Target, ATP synthase subunit delta from Geotalea uraniireducens: MSTNAIARRYAKALVQIGAEEGQVDKFNSELTQFNTVLAANAGLTSVFSNPAYGIEAKREILKEIIGKLALSESVAKFLQLLLDRSRLAFLPQITESYGNFADDLSGVVRPTLTSGLPLEESQIEEIKTSLTKTTGKKVMLKVQVDPSLIGGVVTKIGDKVFDGSVKTQLAKIQDILQKG

Starting nanobody: QVQLVESGGGVVQPGRSLRLSCAASGSIARAIDQGWYRQAPGKQRELVASIILVLGSINYADSVKGRFTISRDNSKNTMYLQMNSLKPEDTAVYYCYAEVLYMDDDKGMELDDYWGQGTQVTVSS

A model of the two together, with the target as the first chain:
């Protein structure tokens, strides 16, 4: 099973618990907090991946971190499941997949616009308004400037990539969505 | 404990339709993922259709898109696979599956897979 498939499996489980408890965003924050602790402490990461440490010792360390972060009962049980299944090392990928499923559940899309020069605010608002009106989804637009781009812009929506002028891309995006 | 029972298989001519059912006994209240796999003789089991339940997202294998439809009836705790325009290549044993989440005070969280026994679908002249 690939790393991506493993991450999706566990992320789906936690998103479903979050939806049932009304805690989807809170669980995302808690996973991020735990990832931050591991990123800041290579010693902890090493312990969890080292087979020389017994499972009971790893569980005690995990319980200490859970307590210090005041993690919810559901996230605590989720982390314990990952430890018991030797999947705790995948938590960064699980957290990313969790965020993607959480976005799907709440009707959020996160398009990225990359241009060589700063975009006008009116162009950005036209794209947001058109996508919101057509899809009924919440648009969380990320705007980036990459001076290495020679003319034009690149827009990514999910796996779809569009290039050309922003005016042209908006027309293409609107045209594709209206044909649905 | 969950038991899955498929039904609706049989022998049909090419171009005809069948509807498979997958009834669950036991609680699948926290089913994460449900779907259908199939296995032809001498081949590996392959995904046919799946649902991510919290999202309602449906995925079909390319070989069945436009011909097969997965659906659920929550009141009957049953999943269906409507198979239209059947081809000889669809001949296989069809299995339903469910991935189920358990929360237990003593054991914590568990994530287990369940499979039915399979139902034979044969498409031949």

The site was helical, with charged target residues (Arg9, Lys12, Glu20, Lys77, Arg85, Asp104) among nonpolar ones (Ala13, Ile17, Phe78, Leu81, Phe101, Leu105). Numbering is sequential along each chain, and residues belong to the nanobody unless assigned to the target. Structures and outcomes were computed rather than measured, with each effect obtained by comparing modelled interfaces. Each mutant was made from, and compared with, the best design so far, called the reference.

Leu55→Asn + Met109→Phe was predicted to make binding far weaker and was discarded. Leu55 in CDR2 had rested against target Phe101, Asp104 and Leu105, and Met109 in CDR3 against target Ile17, Lys77, Phe78 and Leu81. The mutant could not be placed reliably, and either disturbed patch could have been responsible.

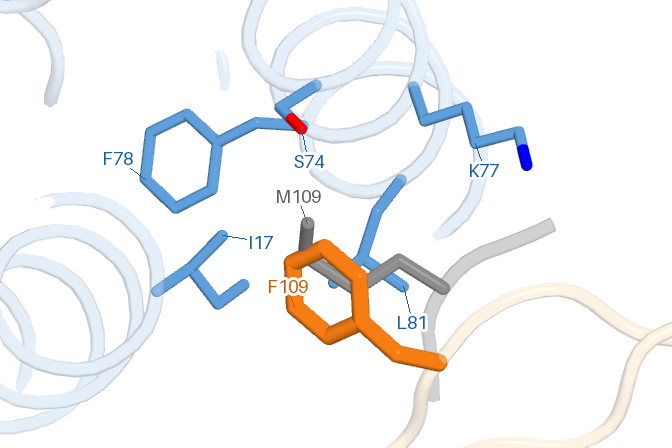
Met109→Phe beside target Ile17, Lys77, Phe78 and Leu81, with the old side chain gray, the new one orange and target residues blue. Throughout, dashed lines are the polar contacts of just the one model drawn; the text goes by what most predictions agree on, which may be fewer bonds.

For Leu55→Arg + Met103→Ser, predicted binding was sharply down, and the reference stood. No dependable complex emerged. Met103 in CDR3 had only grazed the target, so a long, charged arginine on the largely nonpolar patch at position 55 was the likelier cause.

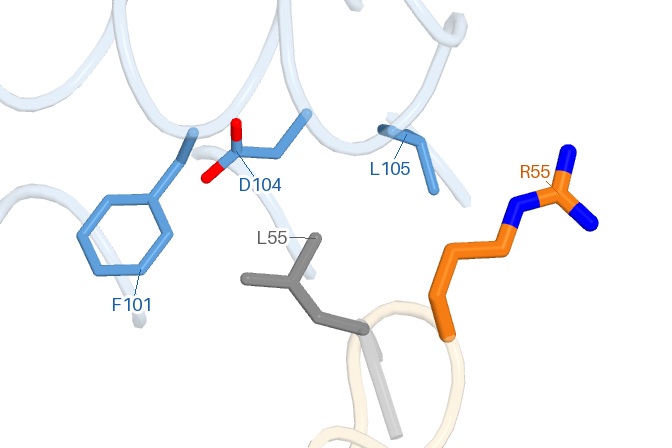
Leu55→Arg beside target Phe101, Asp104 and Leu105.

Val54→Ala produced essentially no change in predicted binding and was not kept. Valine had contacted target Gln16. Alanine touched target Val15 and Gln16 and made a backbone hydrogen bond to the latter, which Leu53 now also reached. These gains may have offset the smaller side chain.

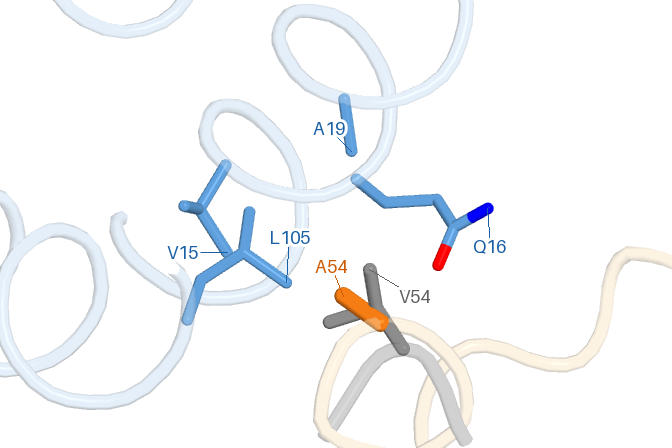
Val54→Ala beside target Val15, Gln16, Ala19 and Leu105.

Leu55→Gly + Asp112→Tyr greatly destabilized the modelled complex and was rejected. Glycine removed the side chain facing target Phe101 and Leu105, while tyrosine removed the charge paired with target Arg85. The binding geometry became uncertain, and the two effects could not be separated.

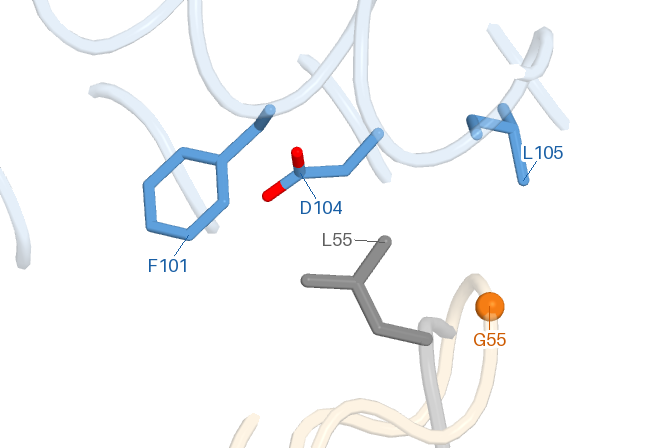
Leu55→Gly beside target Phe101, Asp104 and Leu105.

On this prediction, Asp33→Glu in CDR1 made binding stronger, and the mutant became the reference. Glutamate kept the salt bridge to target Lys12, and Glu99 in CDR3 gained one to the same lysine. The extra methylene may have let both carboxylates share it.

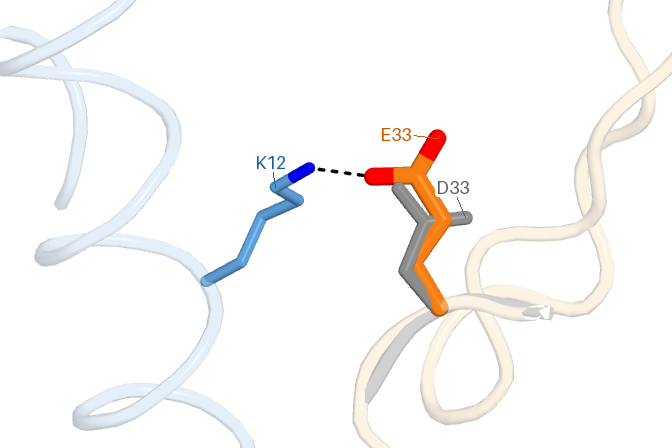
Asp33→Glu beside target Lys12.

With Ile32→His + Leu111→Ile, predicted binding was down, and neither substitution was retained. His32 kept the contacts with target Lys12, Ala13 and Gln16. Ile111 still lay against target Arg9, Tyr10 and Ala13, but its backbone hydrogen bond to target Arg85 disappeared, as did Asp112's salt bridge there. Branching nearer the backbone may have shifted the loop, although histidine could have contributed.

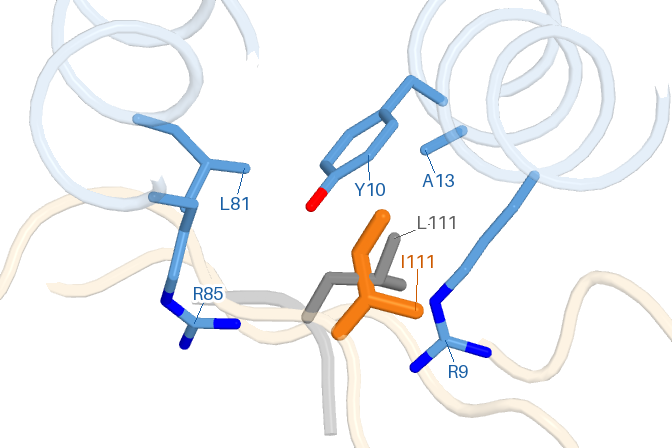
Leu111→Ile beside target Arg9, Tyr10, Ala13, Leu81 and Arg85.

The computed change in binding for Glu33→Phe + Leu101→Val was negligible, leaving the reference in place. Position 33 exchanged its salt bridge for packing against target Lys12, and position 101 switched from target Ile17 to Ala13. New packing by Val54, Met103 and Met109 may have balanced the losses, which included Leu111's backbone hydrogen bond to target Arg9.

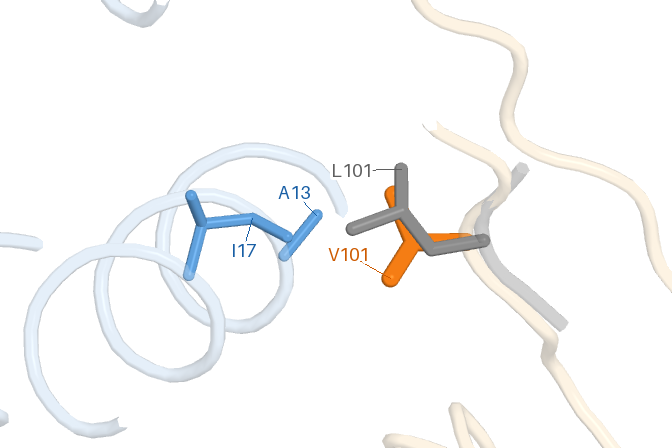
Leu101→Val beside target Ala13 and Ile17.

Leu101→Ile + Asp105→Ile destabilized the predicted complex and was dropped. Ile101 kept target Ile17 and added Ala13, but Ile105 made no persistent contact. Losing aspartate's salt bridge to target Lys77 perhaps outweighed relief from the nearby negative charge of target Glu73. Ile32 also lost contact with target Gln16.

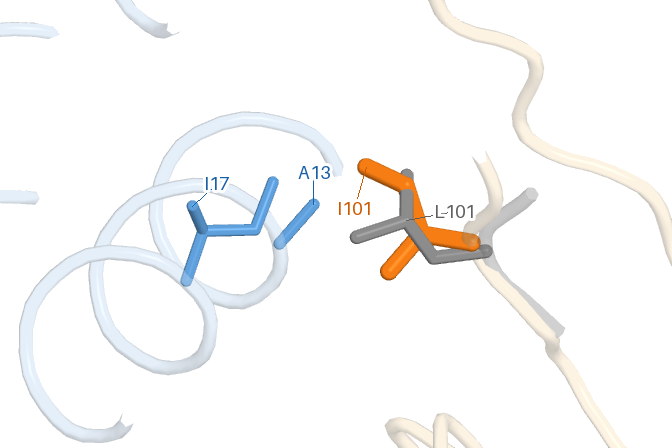
Leu101→Ile beside target Ala13 and Ile17.

Leu111→Phe was expected to make binding weaker and was not adopted. The ring still packed against target Arg9, Tyr10 and Ala13, but the backbone hydrogen bonds to target Arg9 and Arg85 were lost, along with Asp112's salt bridge. As with isoleucine, a different shape appeared to disturb the surrounding polar contacts.

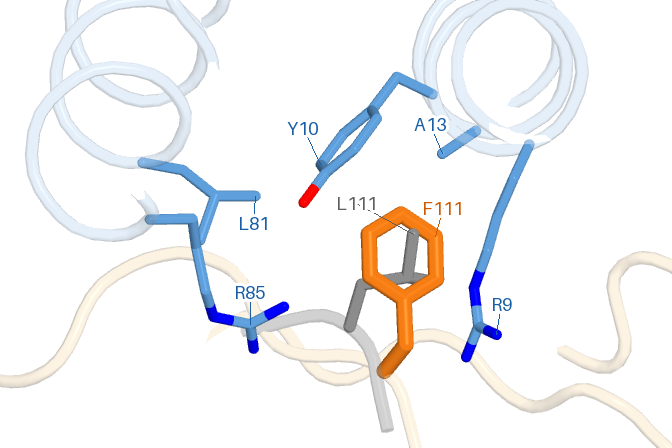
Leu111→Phe beside target Arg9, Tyr10, Ala13, Leu81 and Arg85.

For Glu33→Arg + Asp105→Ser, predicted binding fell steeply, and the reference stood. The substitutions removed the acids paired with target Lys12 and Lys77, and no credible binding arrangement remained. Since neutral phenylalanine had been tolerated at position 33, repulsion between arginine and target Lys12 was a plausible contributor.

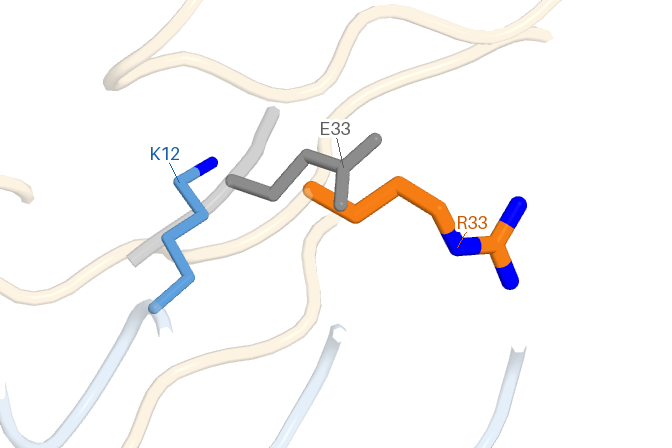
Glu33→Arg beside target Lys12.

Met103→Ile + Asp113→Ala gave no appreciable change in computed binding and was set aside. Isoleucine preserved the contact that Met103 now made with target Ile17. Alanine gave up the salt bridge to target Arg9, and Glu99 lost its bridge to target Lys12, suggesting that neither pairing was indispensable.

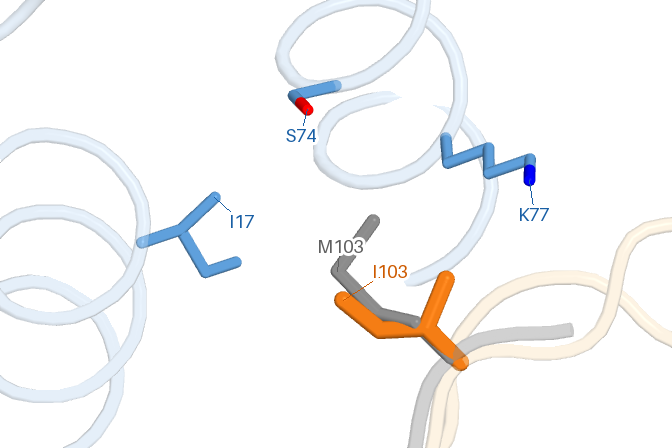
Met103→Ile beside target Ile17, Ser74 and Lys77.

Leu55→Phe destabilized the modelled complex and was discarded. Phenylalanine touched the same target residues as leucine, Phe101, Asp104 and Leu105, so the contacts did not explain the decline.

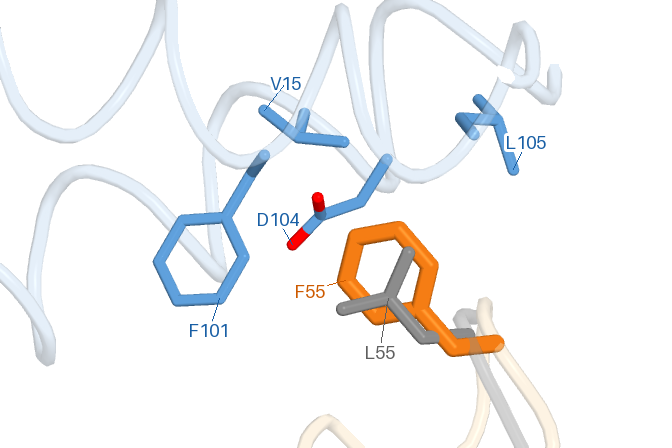
Leu55→Phe beside target Val15, Phe101, Asp104 and Leu105.

On this prediction, Ile52→Phe in CDR2 made binding little different, and the reference was kept. The ring retained target Lys12 and reached target Phe101, but Leu55 lost its own contact with that phenylalanine. The Glu99 bridge to target Lys12 and Leu111's hydrogen bond to target Arg9 also disappeared, possibly cancelling the gain.

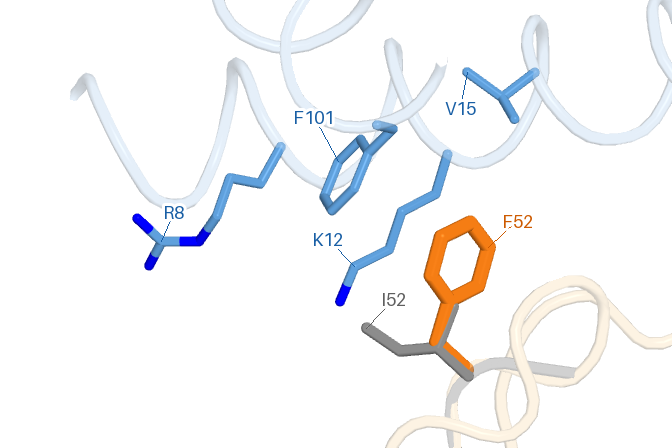
Ile52→Phe beside target Arg8, Lys12, Val15 and Phe101.

With Leu55→Asn + Glu110→Gln, predicted binding was up, and both substitutions entered the reference. Asn55 replaced leucine's packing with a hydrogen bond to target Asp104, while Gln110 replaced a salt bridge to target Arg85 with a hydrogen bond. Val54 gained contact with target Val15, and Met103 with target Lys77. Neither amide could be credited alone. Asparagine's acceptance here cast suspicion on Met109→Phe in the first mutant, although the backgrounds differed.

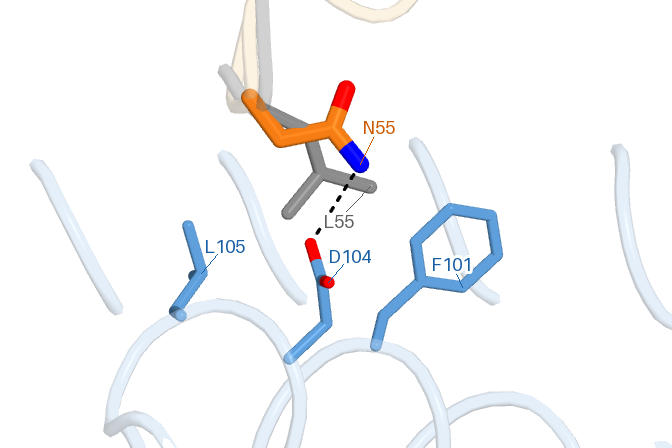
Leu55→Asn beside target Phe101, Asp104 and Leu105.

Glu99→Asp + Met103→Phe yielded almost no change in modelled binding and was not carried forward. The shorter acid still paired with target Arg9 but no longer reached target Lys12, and Asp113 lost its bridge to target Arg9. Phe103 contacted target Lys77 as methionine had. This charged network again appeared to have some redundancy.

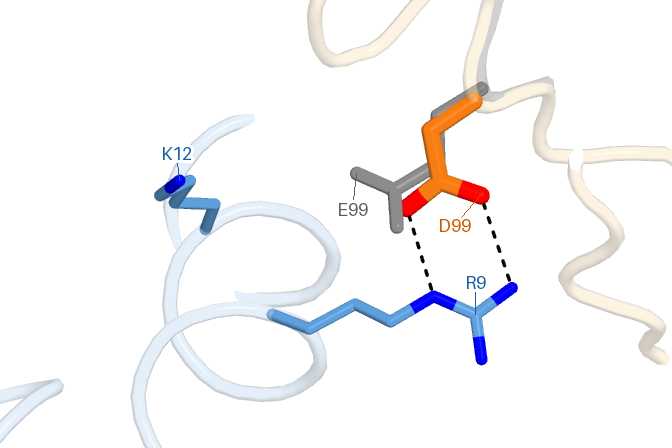
Glu99→Asp beside target Arg9 and Lys12.

Leu53→Ile + Gly108→Arg stabilized the predicted complex and became the reference. Ile53 packed against target Gln16, which leucine had only brushed, and Lys107 gained a backbone hydrogen bond to target Lys77. Glycine had made no lasting contact, whereas Arg108 approached the like-charged target Arg59. That proximity would not explain a gain, so the new packing or an altered CDR3 conformation seemed more likely.

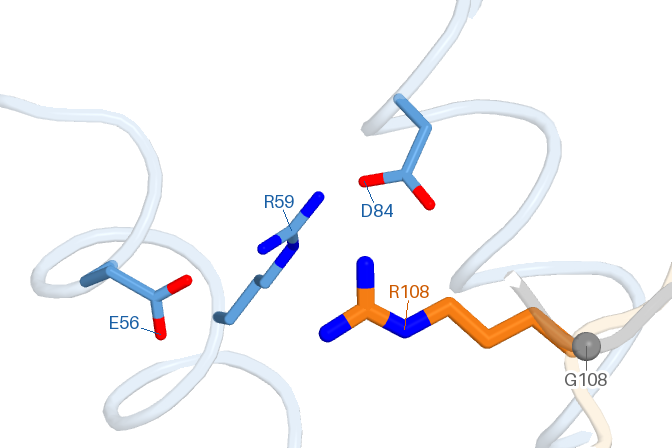
Gly108→Arg beside target Glu56, Arg59 and Asp84.

Val54→Ile + Arg108→Tyr was predicted to make binding far weaker and was rejected. Ile54 kept target Gln16 and Leu105 but lost Val15. Tyr108 only skimmed target Lys77, and Lys107 exchanged its backbone hydrogen bond to that residue for packing. Either substitution could have mattered, and these modest shifts did not fully explain so large a decline.

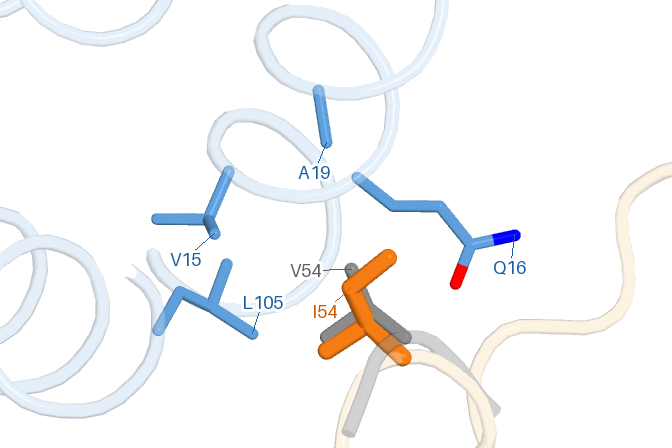
Val54→Ile beside target Val15, Gln16, Ala19 and Leu105.

The best design carried Asp33→Glu + Leu53→Ile + Leu55→Asn + Gly108→Arg + Glu110→Gln. It had a confidently modelled interface and far better predicted binding than the start.

Final nanobody: QVQLVESGGGVVQPGRSLRLSCAASGSIARAIEQGWYRQAPGKQRELVASIIIVNGSINYADSVKGRFTISRDNSKNTMYLQMNSLKPEDTAVYYCYAEVLYMDDDKRMQLDDYWGQGTQVTVSS

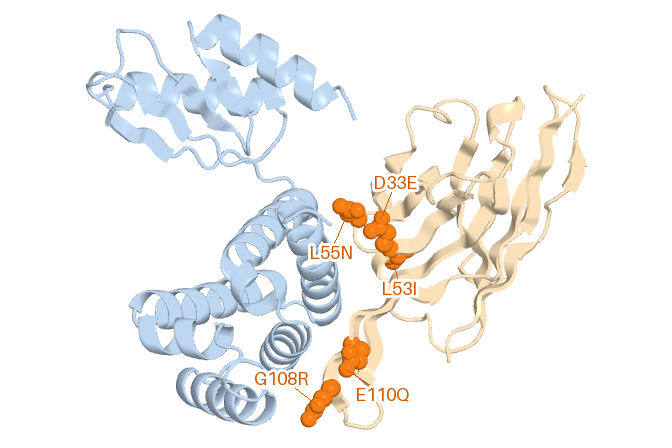
The final complex, with the target pale blue, the nanobody pale orange and side chains that differ from the start as orange spheres.

Overall, the predictions favored a nonpolar core surrounded by polar partners for the target's charges. Ile32 covered target Lys12, Ala13 and Gln16, and Met109 lay against target Ile17, Lys77, Phe78 and Leu81. Position 111 favored leucine, which packed on target Arg9, Tyr10 and Ala13 while its backbone bonded to target Arg9 and Arg85. Around this core, Glu33 and Glu99 paired with target Lys12, Asp112 with target Arg85, and the unvaried Arg30 with target Glu20. Among paired substitutions, the predictions favored amides at 55 and 110, facing target Asp104 and Arg85, and Ile53 together with Arg108. Position 54 accepted small nonpolar side chains, while 52, 99, 103 and 113 tolerated the changes tried.

The predictions argued most directly against phenylalanine at 55 or 111. With less certainty, because the substitutions came in pairs, they also disfavored arginine at 33, arginine or glycine at 55, isoleucine at 111, phenylalanine at 109, Ile54 with Tyr108, and removal of the acids at 105 or 112.